# Fitting a helical minibinder to a DUF1684 protein

A methionine, the very first residue of the target chain, lies in a binding site that also holds several tyrosines and a group of acidic side chains. The target is a DUF1684 domain-containing protein from Cytophagales, and the binder is a 63-residue minibinder with two helices. All structures and binding effects here are computed, so however plausible they look, none has been measured.

Target sequence: MSYFPADLAYRVDARLEPFADKTQKMVVQLSDGSEEVYEKYAHAVFSLGGDIHRLLIVKQKENFSILFKDATSGHETYGGGRYIDLEPANMTGNQVIIDFNAAYNPYCAYNPNYACPLPPAENTLSIPVKAGERYVEH

Starting binder: DNSKKLSKEEKLERYYKYKREQRRLFRKFLQKIKESGPDDEEEFLELFEAYYEPKRKVFEEFR

Co-folded model of the target and the binder:
């Protein structure tokens, strides 16, 4: 496992945009062709690299997470995307702290016999996020 | 080759144990950040490295 050097610029404050309908769900595709249902929790809106971005936060059971790709995916980082876990300590009121330095690879990056949820298409950032776990393709 | 047969249930149990340990380490890291309140890159890097090393160790023991 290898990480980019930690960089405070990749620790951002985001505004939470909740859904009016709190019952919204989505089907998430897994790497083995199966599917799982996730709750759509909120969008997180933040500034990074001089632009405004948004990422969908999903919830499964008690776990909040962001599954995302960026311009490094398939190059400096895993092509299947990366995860960020969110805890209540990261969420206050209508804000959430997103720390891309803590982005980690799905386990299926290291063992393709395991099934991992794939990021939804809307969670593809157009910029390189050079923080968090790296991946060297073989 | 006798080393390769874990049942589907055994693979899943190993994976969940791994995920729990990774999440435990992450929660400890978040607590340390909250207590320390790092405002400079040197302090933040030190906290990150203290998190990263045990995380790698757990991964190597699992893989």
């Amino acid at each position: 496992m290898s990480y980019f050097p930690a960089d405070l610029a990749y620790r951002v404050d985001a505004r939470l945009e909740p859904f009016a309908d709190k019952t919204q769900k989505m089907v998430v595709q897994l790497s083995d062709g199966s599917e799982e249902v996730y709750e759509k929790y909120a969008h997180a809106v933040f500034s990074l690299g001089g632009d405004i971005h948004r990422l969908l936060i999903v919830k499964q059971k008690e776990n909040f997470s962001i599954l995302f790709k960026d311009a490094t995916s398939g190059h400096e980082t895993y092509g299947g995307g990366r995860y960020i876990d969110l805890e209540p300590a990261n969420m206050t009121g209508n804000q959430v702290i997103i720390d891309f330095n803590a982005a980690y690879n799905p386990y299926c990056a290291y063992n393709p016999n395991y099934a991992c949820p794939l990021p939804p298409a809307e969670n593809t950032l157009s910029i390189p996020v050079k923080a968090g776990e790296r991946y060297v393709e073989h | 080759d006798n080393s390769k047969k874990l049942s589907k249930e055994e693979k899943l149990e190993r994976y969940y144990k791994y995920k729990r340990e990774q999440r435990r380490l992450f929660r400890k890291f978040l607590q340390k950040i909250k207590e320390s309140g790092p405002d400079d890159e040197e302090e933040f890097l030190e906290l990150f490295e203290a998190y990263y090393e045990p995380k790698r160790k757990v991964f190597e023991e699992f893989r």

Helix 1 of the binder runs from the target's Y107 and Y114, past Y104, to the acidic D85 and E87. Helix 2 returns along the target's L8, A6, Y3 and M1 to the same tyrosine patch. Each variant is compared with the reference, the best design so far. Below, target residues are labelled as such, and all others belong to the binder.

## The aromatic residues of helix 2

What Y18->F + F44->L + Y52->F does is sharply reduce predicted binding. In the reference, Y18 grazes target Y107, F44 nestles among target A6, L8, R11 and N101, and Y52 rests against target Y3. The variant loses a ring and both hydroxyls and cannot be placed reliably on the target, but the edits cannot be judged separately.

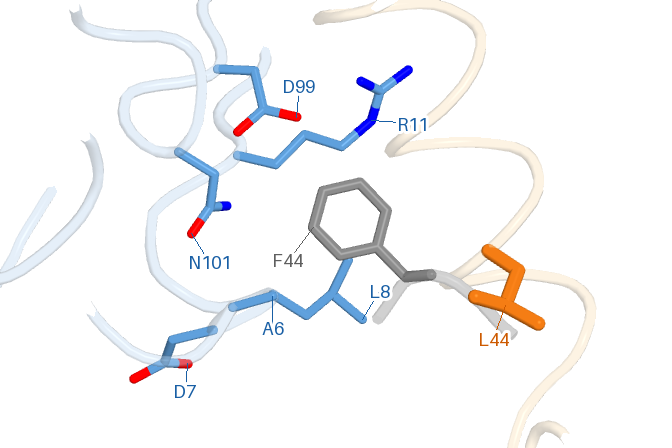
F44->L beside target A6, L8, R11 and N101, with the old side chain gray, the new one orange and target residues blue. These views use one predicted model apiece and draw its polar contacts as dashes; some don't hold up in repeat predictions, and the text doesn't count them.

With Y52->F alone, the binder is predicted to bind far less avidly. Only a hydroxyl is removed, yet the binding mode becomes uncertain. Phenylalanine should still be able to lie against target Y3, so that contact does not explain the loss.

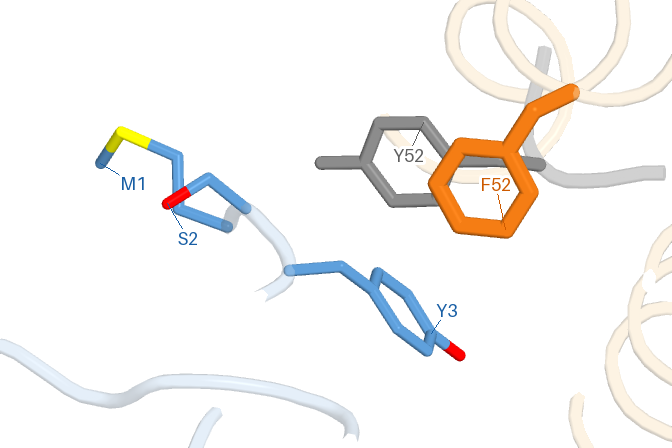
Y52->F near target M1, S2 and Y3.

The Y52->Q variant, set against the reference, is also a much weaker binder in prediction. Glutamine offers polar groups but no ring for target Y3, and no dependable complex emerges. In this starting design, neither a plain ring nor a flexible amide stands in for the tyrosine.

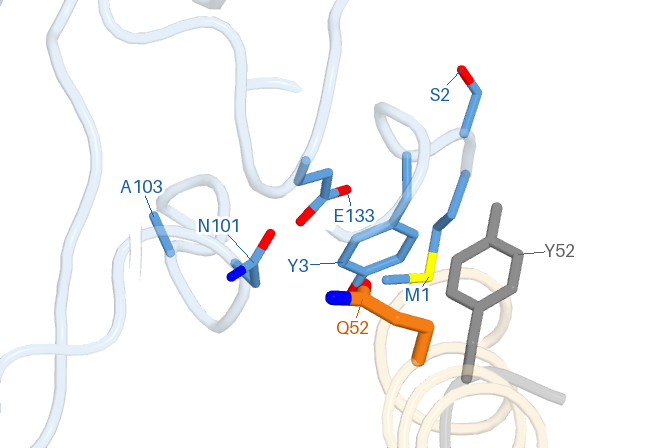
Y52->Q, laid onto the earlier design's pose, near target M1, Y3 and N101.

As for Y15->W + F26->L + Y52->R, predicted binding suffers greatly. The edits enlarge the ring touching target Y107 and Y114, remove the ring lying over target D85 and E87, and put a charge where Y52 meets target Y3. Any of these might account for the unresolved placement.

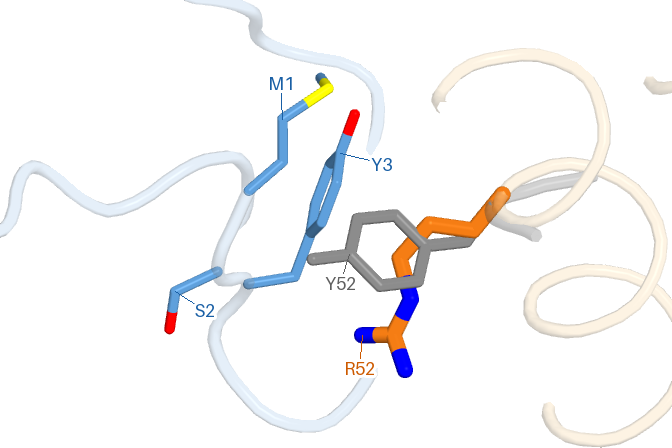
Y52->R near target M1, S2 and Y3.

## Along helix 1

What L30->H does is cut modelled binding steeply. L30 leans on target E87, while the histidine variant has no clear position on the target. A glutamate has a nonpolar stem beneath its charged tip, and leucine may cover that stem better than a rigid, polar ring can.

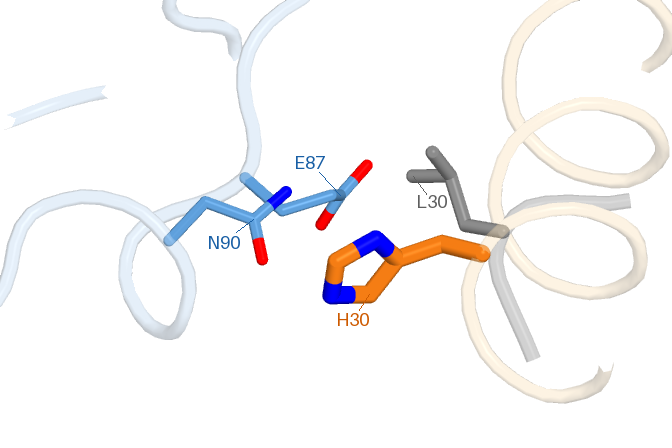
L30->H beside target E87 and N90.

With Y18->L, the binder is expected to hold the target much less tightly. Y18 only brushes target Y107, which hardly explains why the modelled complex becomes unreliable. The ring could be supporting neighbouring side chains within the binder.

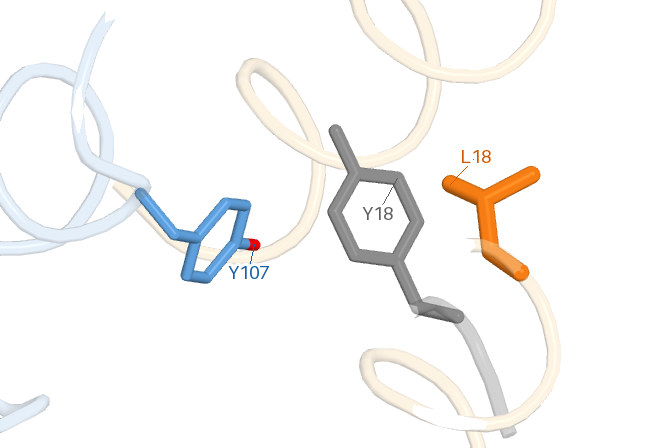
Y18->L, laid onto the earlier design's pose, beside target Y107.

Next to the reference, the I33->W variant is a far weaker predicted binder. I33 just reaches target R11, and a larger side chain might seem a way to close the gap. The variant finds no convincing fit, perhaps because tryptophan is too bulky for this position.

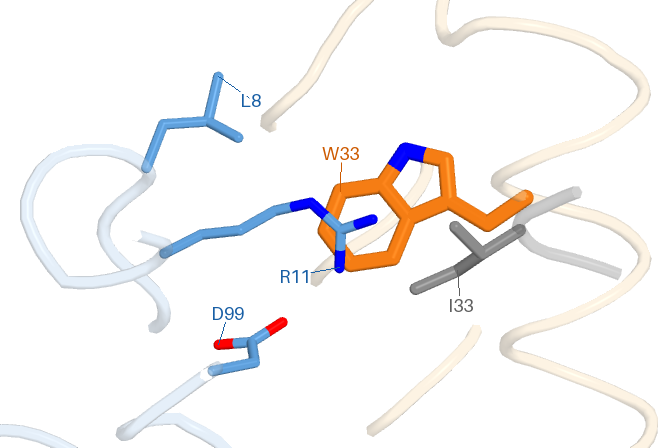
I33->W, laid onto the earlier design's pose, near target L8, R11 and D99.

## Position 44 and the loop between the helices

On the matter of F44->Y, predicted binding improves greatly. Phenylalanine lies among target A6, L8, R11 and N101 but cannot donate a hydrogen bond from its ring. Tyrosine keeps the contact with target L8 and hydrogen-bonds to target D99 and N101. The likely lesson is that a ring ending near polar groups can profit from a hydroxyl that engages them. This variant becomes the reference.

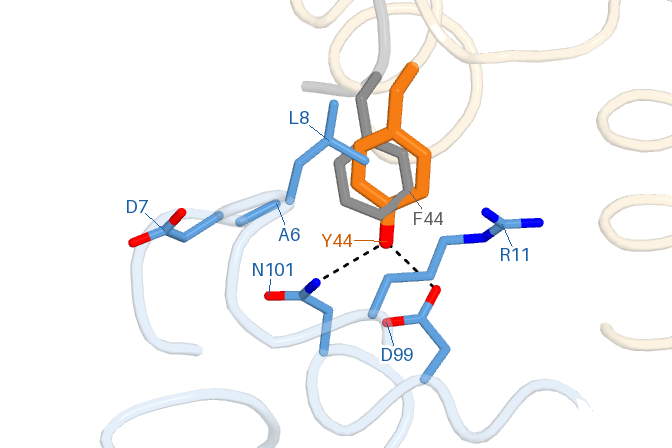
F44->Y among target A6, L8, R11, D99 and N101.

What L30->I + D40->E + Y44->D does is weaken computed binding severely. Reshaping the side chain on target E87 and lengthening a loop residue at the fringe of target L8 may both contribute. Y44->D is the natural suspect, since it removes the ring and brings a negative charge toward target D99, but there is no trustworthy complex to confirm this.

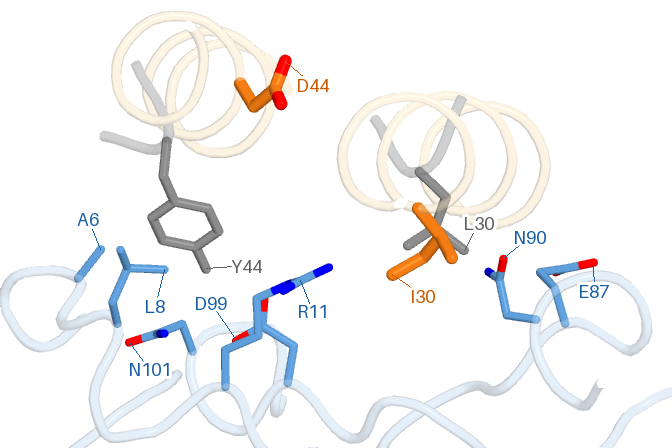
L30->I + Y44->D, laid onto the earlier design's pose, near target L8, E87, D99 and N101.

With K11->Q + P38->L + Y52->M, the binder is predicted to bind more avidly. Q11 skims target Y114 just as lysine does. In the loop, P38 scarcely reaches target L8 and R11, whereas L38 settles against that arginine. M52 keeps the contact with target Y3, but gives up the packing and backbone hydrogen bond that Y52 makes with target M1 in the reference.

The loop contact could explain the gain, though no edit is isolated. Position 52 evidently can do without tyrosine in this setting, despite the earlier losses. All three edits pass into the new reference.

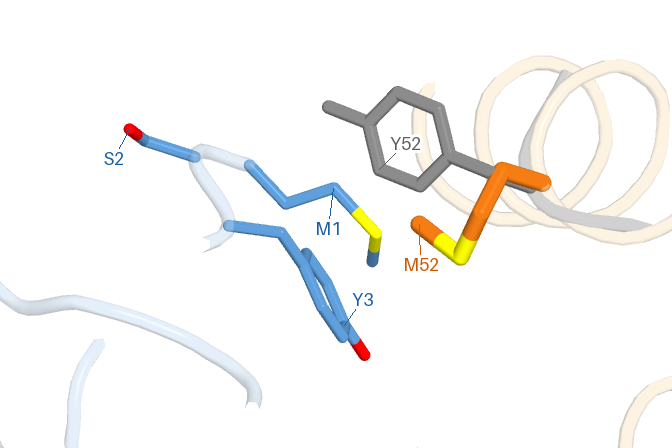
Y52->M near target M1, S2 and Y3.

The L38->Y variant, set against this reference, is a roughly equivalent binder in prediction. Packing against target R11 gives way to a backbone hydrogen bond with it, and the ring reaches target I97. These exchanges seem to balance, and L38 stays.

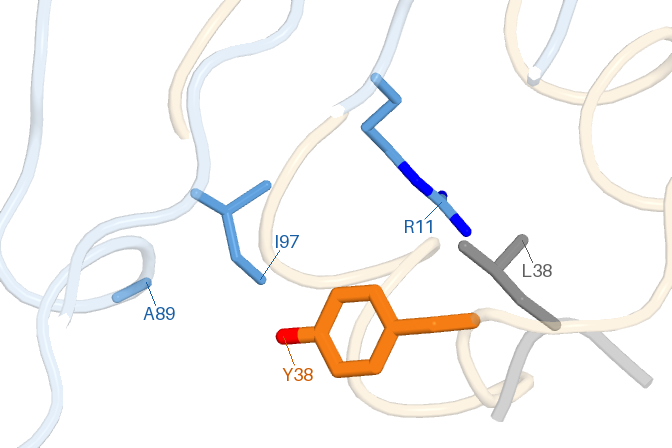
L38->Y near target R11, A89 and I97.

For S3->D + L45->I + M52->Y, predicted binding falls a long way. S3 has no lasting contact, while D3 hydrogen-bonds to target Y114. I45 touches target A6 as leucine does, and the restored Y52 keeps target Y3 while bonding to the backbone of target N101. F48 also gains contact with target D99 and A102. These contacts do not explain the loss, a warning that more interactions need not mean a better design.

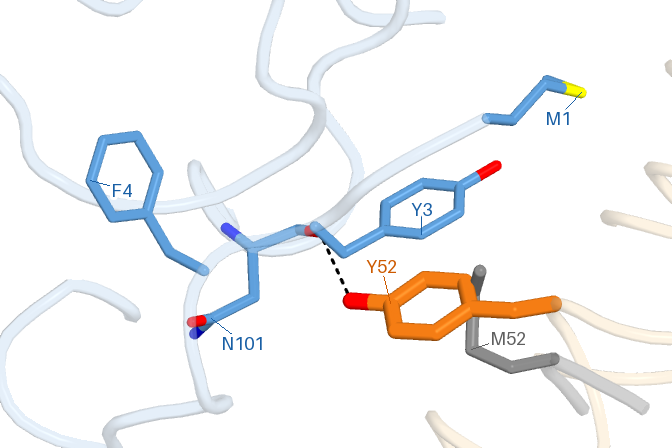
M52->Y near target M1, Y3, F4 and N101.

## The middle of helix 1

What F26->N does is greatly lower expected binding. In the current reference, F26 spans target D85 and A102. Asparagine could in principle hydrogen-bond to the aspartate, but the variant has no well-defined binding mode. A small amide probably cannot replace the ring's broad surface.

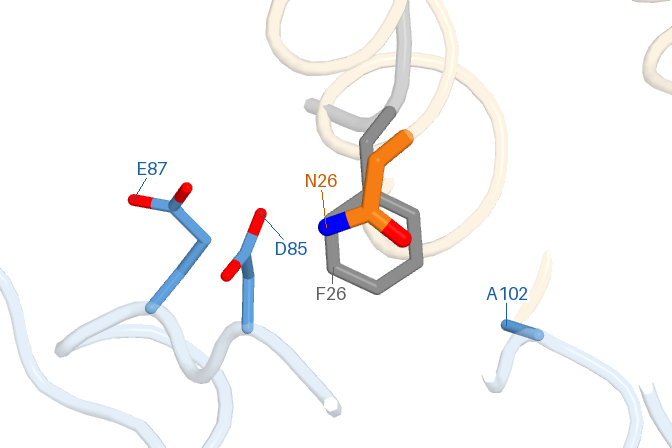
F26->N beside target D85, E87 and A102.

With Q22->H, the binder is expected to bind less avidly. Q22 has no steady partner, whereas histidine lies against target Y104, and K55 picks up target Y3. However, K19 loses its hydrogen bond to target Y104. The new ring may be disturbing a polar contact worth more than the packing it adds.

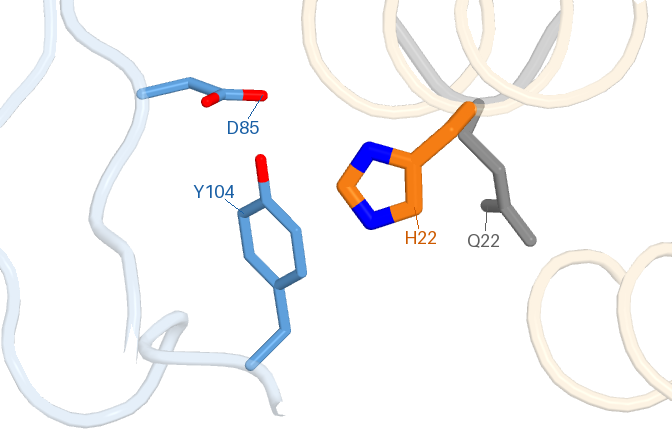
Q22->H near target D85 and Y104.

The F26->Y variant is predicted to bind about as well as the reference. Tyrosine covers the same target D85 and A102, supporting the idea that the ring is what matters. Unlike the hydroxyl at position 44, this one gains no hydrogen bond to the target, and F26 is kept.

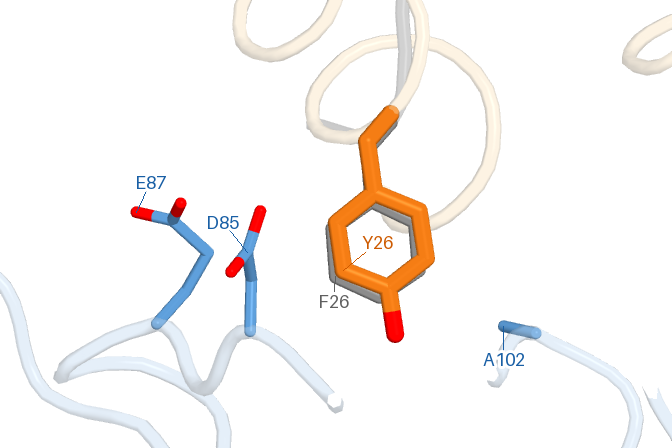
F26->Y beside target D85, E87 and A102.

## The tyrosine patch and the rest of the binding face

When it comes to F59->L, modelled binding suffers badly. F59 bridges target M1, Y107 and Y110, while leucine no longer reaches target Y107. F62 also stops packing against that tyrosine and forms a backbone hydrogen bond with it instead. New contacts from Y18 to target Y107 and from R63 to target Y110 do not compensate, suggesting that the aromatic cluster needs the full ring at 59.

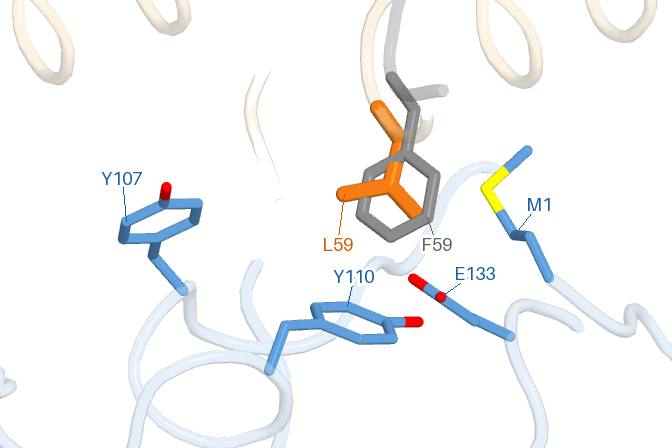
F59->L among target M1, Y107 and Y110.

What R23->L + K55->F + F59->L does is reduce predicted binding drastically. R23 lies against target N63 and K55 against target M1, and both lose their positive charge. The resulting complex is too uncertain to read. Since F59->L is costly by itself, this says little about the other edits.

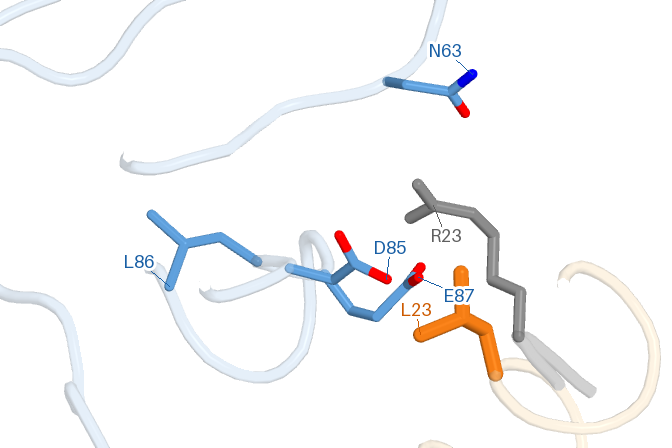
R23->L, laid onto the earlier design's pose, near target N63, D85 and E87.

With Y15->F + F26->W + Y44->H, the binder is expected to bind far more weakly. Every position stays aromatic, yet no reliable placement results. Position 15 loses a hydroxyl beside target Y107 and Y114, and position 26 grows over target D85 and A102. Histidine at 44 may be too short to reach target D99 and N101, though the blame cannot be assigned.

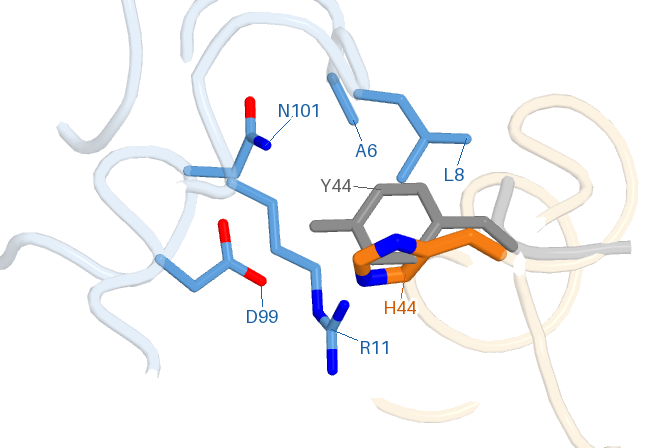
Y44->H, laid onto the earlier design's pose, among target L8, R11, D99 and N101.

## The whole interface

The best design carries K11->Q + P38->L + F44->Y + Y52->M. It is predicted to bind far better than the starting binder, and its interface is modelled with confidence.

Final binder: DNSKKLSKEEQLERYYKYKREQRRLFRKFLQKIKESGLDDEEEYLELFEAYMEPKRKVFEEFR

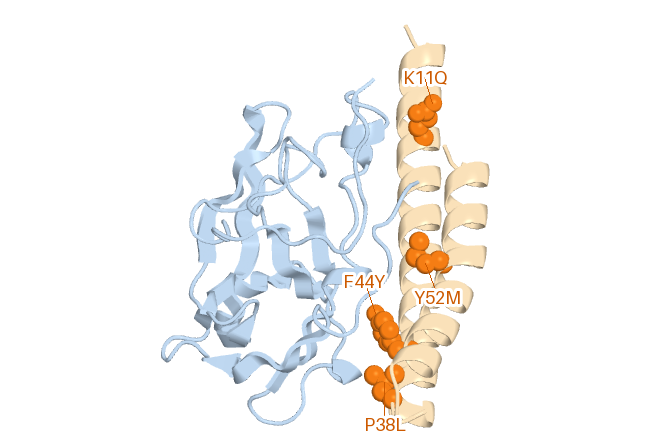
The final complex, with the target pale blue, the binder pale orange and the side chains that differ from the start as orange spheres.

## What this target wants

Above all, the predictions favor tyrosine at 44, with its ring against target L8 and R11 and its hydroxyl reaching target D99 and N101. They favor phenylalanine or tyrosine at 26, over target D85 and A102, and phenylalanine at 59, which joins Y15 and F62 around target Y107.

Leucine or tyrosine at 38 suits target R11. Methionine at 52 works against target Y3, though the evidence comes only from a combined edit. The favored design also keeps K19 bonded to target Y104, and meets target E87 with a salt bridge from R27 and nonpolar cover from L30.

The predictions argue against leucine at 18 or 59, asparagine at 26, histidine at 22 or 30, and tryptophan at 33. Phenylalanine and glutamine at 52 also fare poorly in the starting design. Overall, they favor preserving the rings that cover this surface and adding a polar group where the target has a partner within its reach.